User: What chemical problem does this site on Psittacicella arsenate reductase pose for a nanobody?

Target sequence: MTESITVYGIKTCTTVRLHIKVLKEQGFNVDFHDYLSQGVDKDKFTQALQDLGWDQVINLRARNFATLGAEAKEYFKQLAQTKNHEFDEKGFALVQEQPRIIKRPLVERNGHFQLN

Starting nanobody: QVKLEESGGGLVQAGGSLRLSCAASGRTSSIYLMGWFRQTPGKERELVAAILIGLGATHYADSVKGRFTISRDNAKSTVYLQMNSLKPEDTAVYYCAAADYYDYEFYWGPGTQVTVSS

Structure prediction before any mutation:
Amino acid sequence: MTESITVYGIKTCTTVRLHIKVLKEQGFNVDFHDYLSQGVDKDKFTQALQDLGWDQVINLRARNFATLGAEAKEYFKQLAQTKNHEFDEKGFALVQEQPRIIKRPLVERNGHFQLN
Amino acid sequence: QVKLEESGGGLVQAGGSLRLSCAASGRTSSIYLMGWFRQTPGKERELVAAILIGLGATHYADSVKGRFTISRDNAKSTVYLQMNSLKPEDTAVYYCAAADYYDYEFYWGPGTQVTVSS
Repeated sequence: MTESITVYGIKTCTTVRLHIKVLKEQGFNVDFHDYLSQGVDKDKFTQALQDLGWDQVINLRARNFATLGAEAKEYFKQLAQTKNHEFDEKGFALVQEQPRIIKRPLVERNGHFQLN
Repeated sequence: QVKLEESGGGLVQAGGSLRLSCAASGRTSSIYLMGWFRQTPGKERELVAAILIGLGATHYADSVKGRFTISRDNAKSTVYLQMNSLKPEDTAVYYCAAADYYDYEFYWGPGTQVTVSS
């Protein structure tokens, strides 16, 4: 059976594009979700949080994270510091405004998310 | 920070073989992909081969398929490029590259020269 994988990221990211190319050559059925053109799906993001947590899903070192307002940055740091795995409405709204702060690539296999 | 260092380059006759090594050091646990690029003067770097660290899946440029093999040492953060049946067209500086979850650009090594004489 051909195994299906969904890769989540930014279409223009060269490291993500190479990751997808390698998976396809290995024979995986690869779907790509581009956060910028397709948005951040609430149900999928909730699953990613359950599997990984805010501390693993958000790239606190990203340039786009550094440009957030002070309150938003502190809010994400608290979510990450407590290793929260639960959906958070305020956190999700901020992610939808700036999806570039999500670590990439995120990989979904068999209904679960992992880093690579 | 991630640092990459290539070794194994040199001069070889056409039809010969070389094995390149790339050792990664520093924060290596977040590296998910490593690979090799090559560059000739006046041209952009081109992808030669890549390997996903977790799955071990590989990709090769068409020009090297069947001749080059990328592999990794599971116990070390090291990747290799076995280059067989070398051609003069393979002459280039070979660069090791790595990608991690925190920085969205490749980390690069300083490069190693491979020269294939006819």

Model: The binder must cover nonpolar side chains while accommodating polar and charged neighbours. A target helix presents Thr15, Leu18, His19, Val22 and Leu23, and nearby loops carry Asn59 and the basic Arg61, Lys103 and Arg104. Every structure and binding effect described here is computed, not measured. Numbering runs sequentially along each chain, without an antibody scheme, and each candidate is compared with the incumbent, the best design so far.

User: Is Y32F with L55I harmful or helpful?

Model: Helpful, by prediction, and both mutations carry forward. In CDR1, Phe32 gives up a hydrogen bond to target Thr15 but rests against it, along with His19, Pro105 and Asn116. In CDR2, Ile55 meets target Phe28, which leucine only grazed. Better nonpolar fit may explain the gain, though neither mutation can be credited alone.

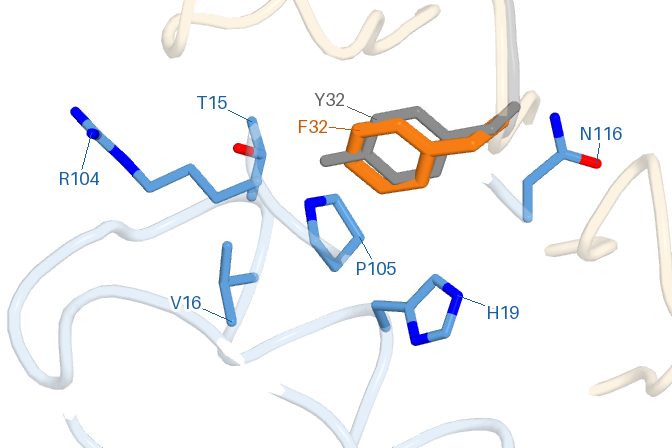
Y32F, with the old side chain gray, the new one orange, and target residues including Thr15, His19 and Pro105 blue. The close-ups each come from a single predicted structure, whose polar contacts are dashed; the text goes by what most predictions agree on, which may be fewer bonds.

User: With T58Q, does the binder become less sticky toward the target?

Model: No, it is predicted to be about equally sticky, so the incumbent stays. This CDR2 residue hydrogen-bonds to target Gln26 through its backbone, which glutamine does as well.

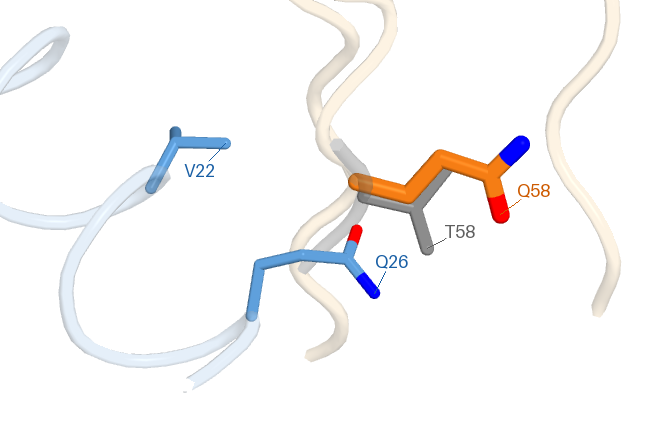
T58Q beside target Val22 and Gln26.

User: Consider Y104E. Does it raise, lower, or preserve binding?

Model: It lowers predicted binding. Tyr104 in CDR3 lies against target Cys13 and Arg104 and hydrogen-bonds to Asn59. Glutamate keeps that packing and adds salt bridges to target Arg100 and Arg104, but loses the Asn59 bond. The new pairings may not repay that loss and the cost of stripping water from a charge.

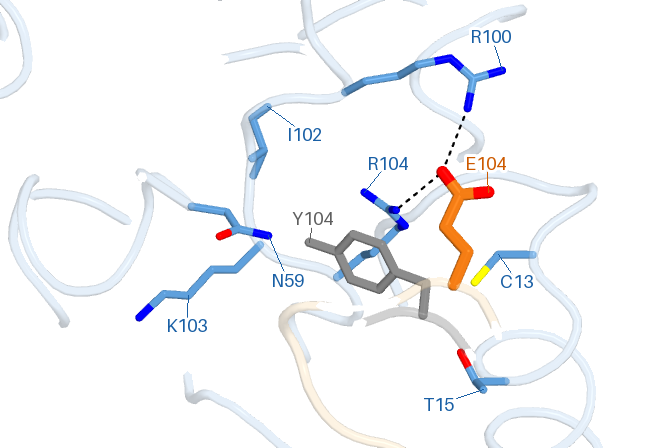
Y104E among target Cys13, Asn59, Arg100 and Arg104.

User: Is F32L with L52F predicted to bind less well than the incumbent?

Model: Yes, weaker binding is predicted. Binder Leu32 retains target Thr15 but no longer reaches His19, Pro105 or Asn116. In CDR2, Phe52 exchanges target Leu23 for Leu18, and Ile55 leaves target Phe28. Either mutation could be responsible.

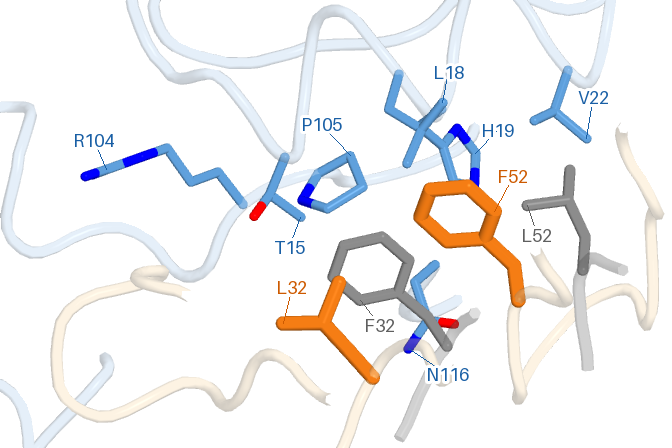
F32L and L52F near target Thr15, Leu18, His19 and Val22.

User: Does L52M with Y102E bind more tightly or more loosely?

Model: More loosely, as modelled. Met52 keeps leucine's contacts with target His19, Val22 and Leu23. In CDR3, Glu102 forms a salt bridge with target Arg61 but loses tyrosine's packing and hydrogen bond with Lys103. That loss is a plausible cause, though methionine may contribute.

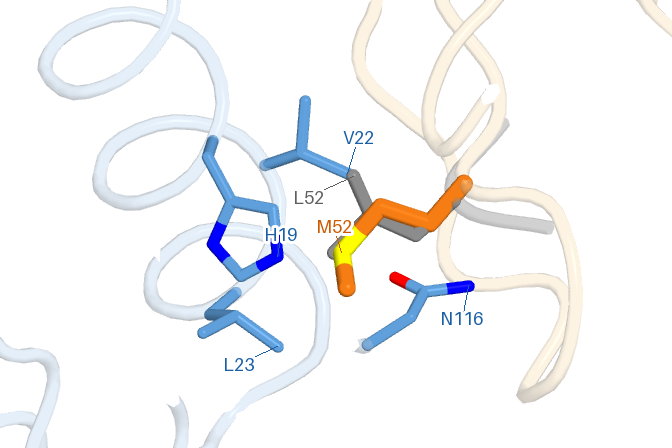
L52M against target His19, Val22 and Leu23.

User: Is L33P harmful or helpful?

Model: Harmful, the prediction suggests. Leu33 in CDR1 covers target Leu18, whereas proline touches His19 instead. Giving up a hydrophobic contact probably costs something, and proline may also constrain the backbone unfavorably.

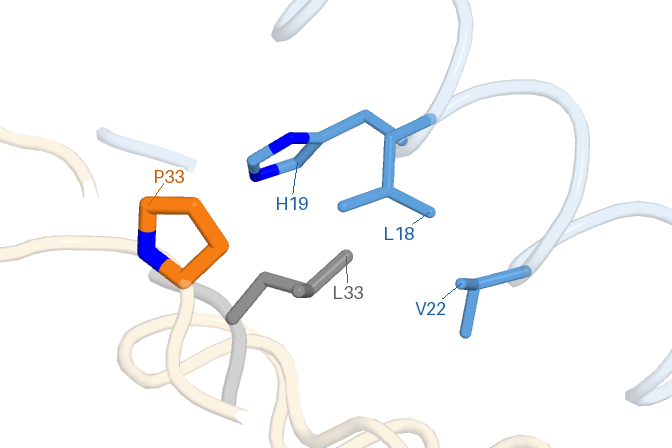
L33P near target Leu18, His19 and Val22.

User: Do L52M and Y101V make the binder less sticky?

Model: Yes, far less sticky, by prediction. Met52 again keeps its helix contacts. Tyr101 in CDR3 spans target Lys103 and Leu115, but the short, branched valine reaches only Lys103. This suggests that Leu115 matters, although the pair does not isolate it.

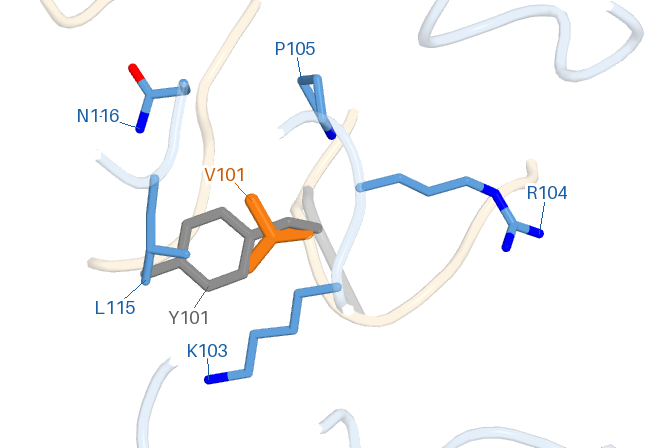
Y101V near target Lys103, Pro105 and Leu115.

User: Consider T58E. Does it raise, lower, or preserve binding?

Model: It preserves computed binding, and the incumbent stands. The backbone hydrogen bond to target Gln26 persists, which probably explains why the side chain matters little. Binder Tyr101 gains a hydrogen bond to the backbone of target Leu115, without evident benefit.

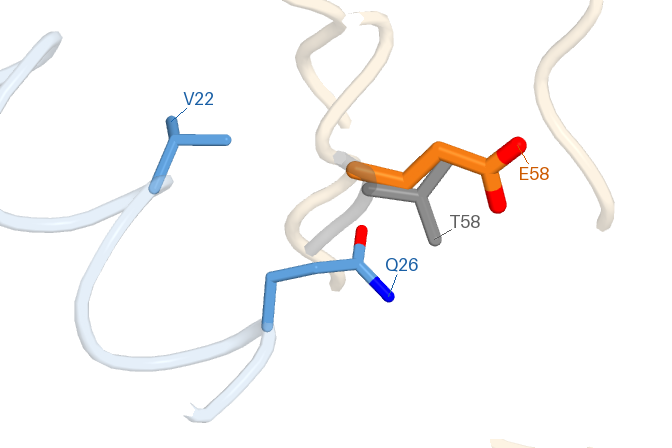
T58E beside target Val22 and Gln26.

User: Is I55T with Y101F expected to bind less well?

Model: Yes, weaker binding is expected. The smaller, polar Thr55 loses target Phe28 and only brushes Leu23 and Arg109. Binder Phe101 keeps target Leu115 and gains a backbone hydrogen bond to Asn59, but lets go of Lys103. Reduced packing at either position could account for the decline.

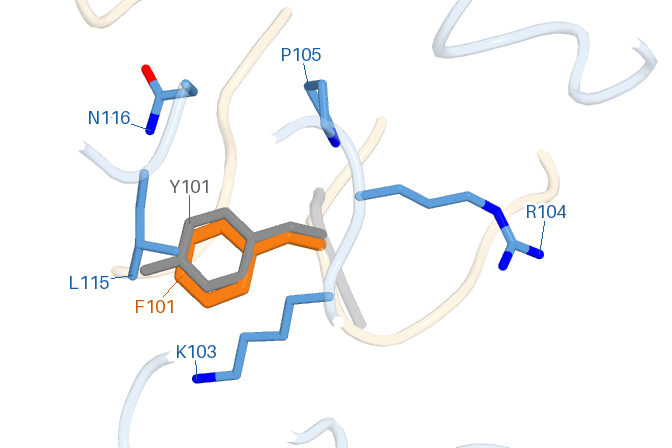
Y101F near target Lys103, Leu115 and Asn116.

User: Does L33W with I55L bind more tightly or more loosely than the incumbent?

Model: Much more loosely, as modelled. Returning to leucine at binder position 55 forfeits the contact with target Phe28. Trp33 still touches target Leu18, but its neighbour Phe32 comes away from target His19, perhaps because the bulky indole disturbs CDR1.

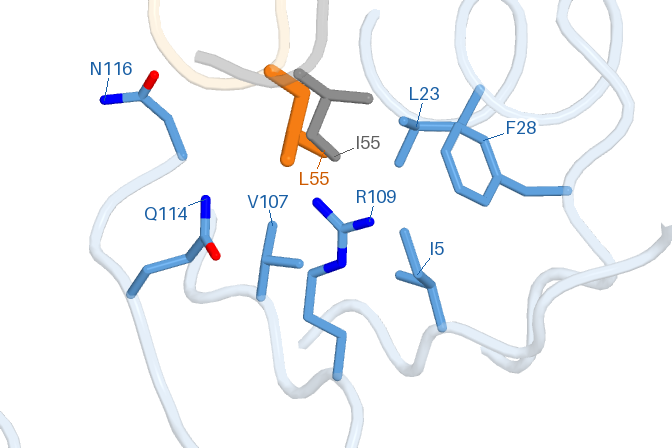
I55L among target Leu23, Phe28, Val107 and Arg109.

User: Is L52A with Y104D harmful or helpful?

Model: Neither, by prediction, so the pair is not kept. Ala52 largely withdraws from the target helix, while binder Leu33 picks up target His19 and binder Ala57 picks up Val22 and Leu23. Asp104 trades the hydrogen bond with target Asn59 for a salt bridge with Arg104. Gains and losses may be cancelling.

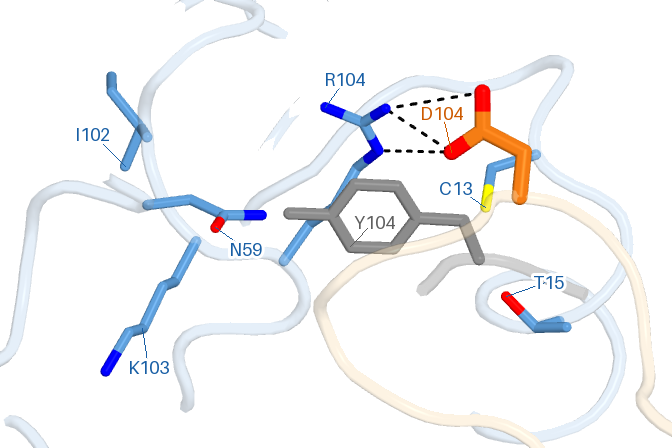
Y104D near target Cys13, Asn59 and Arg104.

User: With Y101K, does the binder become less sticky?

Model: Yes, it is computed to be less sticky. Lysine still contacts target Lys103 and Leu115 and adds hydrogen bonds to the backbone of Pro105 and Leu115, while binder Phe32 loses target Asn116. A positive charge near target Lys103 and Arg104 may cost more than those bonds return.

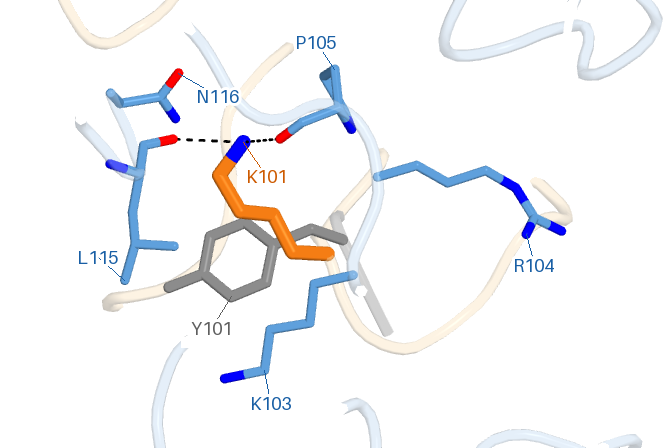
Y101K among target Lys103, Arg104, Pro105 and Leu115.

User: Consider L52F alone. Does it raise, lower, or preserve binding?

Model: It lowers predicted binding. The ring again contacts target Leu18 in place of Leu23. Binder Phe32, Ala57 and His59 also lose their contacts with target His19, Gln26 and Glu25, respectively. Phenylalanine seems too bulky to let the surrounding residues settle along the helix.

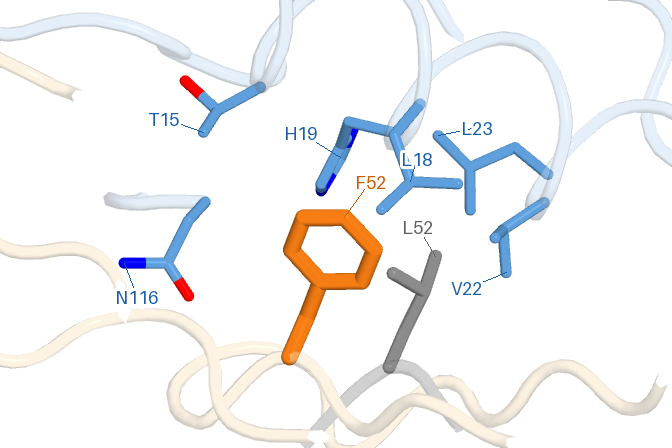
L52F against target Leu18, His19, Val22 and Leu23.

User: Is weaker binding predicted for R27L with L52N?

Model: Yes, the predicted binding is weaker. In CDR1, Leu27 removes a positive charge close to target Arg61, but also most of the contact with it. The polar Asn52 scarcely reaches target His19, Val22 and Leu23. Any relief from repulsion appears to be outweighed by lost packing.

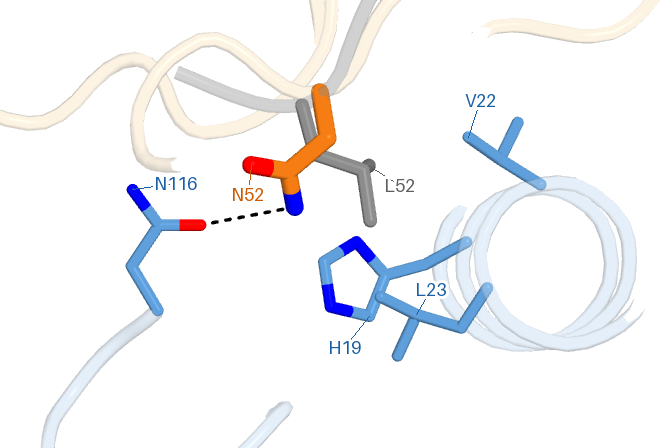
L52N near target His19, Val22 and Leu23.

User: Does Y101L with Y104D bind more tightly or more loosely?

Model: More tightly, by prediction, and this candidate becomes the incumbent. Leu101 keeps a nonpolar contact with target Leu115 while releasing Lys103. Asp104 sits against target Cys13 and forms a salt bridge with Arg104. Binder Phe106 gains target Thr14, although the bond from binder Thr58 to Gln26 is lost. A short acid may suit this basic patch better than glutamate, but neither mutation appears alone, so the credit belongs to the pair.

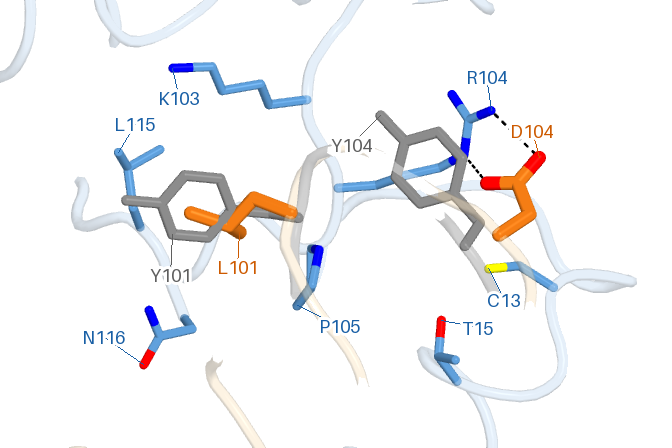
Y101L and Y104D near target Cys13, Arg104 and Leu115.

User: Is A57G harmful or helpful?

Model: Helpful, as modelled, and it carries forward. Glycine gives up most of alanine's contact with target Gln26, yet its CDR2 neighbours gain: Ile55 now also meets target Leu23 and Val107, and Thr58 recovers its backbone hydrogen bond to Gln26. Removing the methyl group may let the loop settle closer.

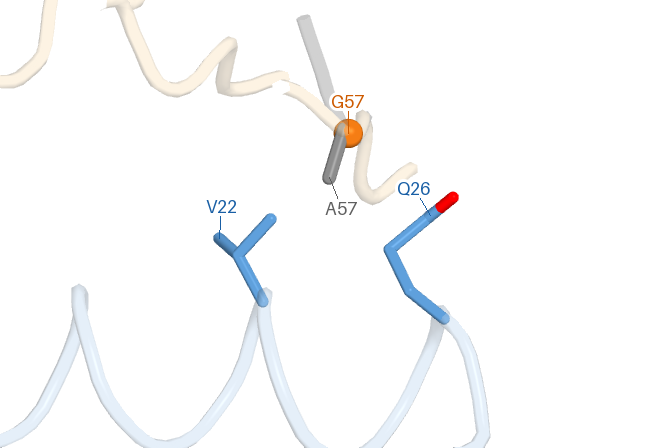
A57G beside target Val22 and Gln26.

User: Which design is best overall?

Model: The candidate carrying Y32F, L55I, A57G, Y101L and Y104D. It is predicted to bind far better than the starting nanobody, and its interface is modelled with confidence.

Final sequence: QVKLEESGGGLVQAGGSLRLSCAASGRTSSIFLMGWFRQTPGKERELVAAILIGIGGTHYADSVKGRFTISRDNAKSTVYLQMNSLKPEDTAVYYCAAADLYDDEFYWGPGTQVTVSS

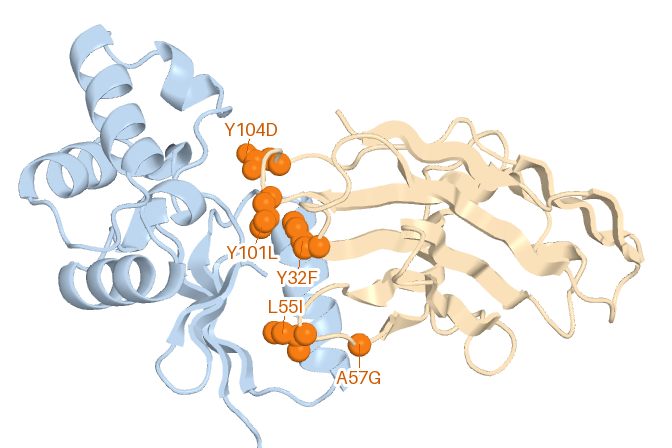
The whole final complex, with the target pale blue, the binder pale orange, and side chains that differ from the start as orange spheres.

User: What does this target want from a binder?

Model: The predictions favor well-sized nonpolar side chains along the target helix. Binder Phe32 spans target Thr15, His19, Pro105 and Asn116, while binder Leu33, Leu47, Ala50 and Phe106 surround target Leu18. In CDR2, Leu52 covers target His19, Val22 and Leu23, and Ile55 reaches target Leu23, Phe28 and Val107, apparently helped by glycine at 57. Position 58 bonds through its backbone and tolerates glutamine or glutamate. Binder His59 and Lys65 both meet target Glu25, though no candidate varies them.

In CDR3, they favor leucine at 101 against target Leu115 together with aspartate at 104 opposite target Arg104, with binder Tyr102 retained across target Asn59, Arg61 and Lys103.

They disfavor proline at 33, phenylalanine at 52, lysine at 101 and glutamate at 104. Shrinking 32, placing tryptophan at 33, replacing Ile55 or Tyr102, and using asparagine at 52 or valine at 101 also look risky, though that evidence comes from paired mutations. An added salt bridge or hydrogen bond does not by itself ensure better predicted binding here, so each is best judged alongside the packing around it.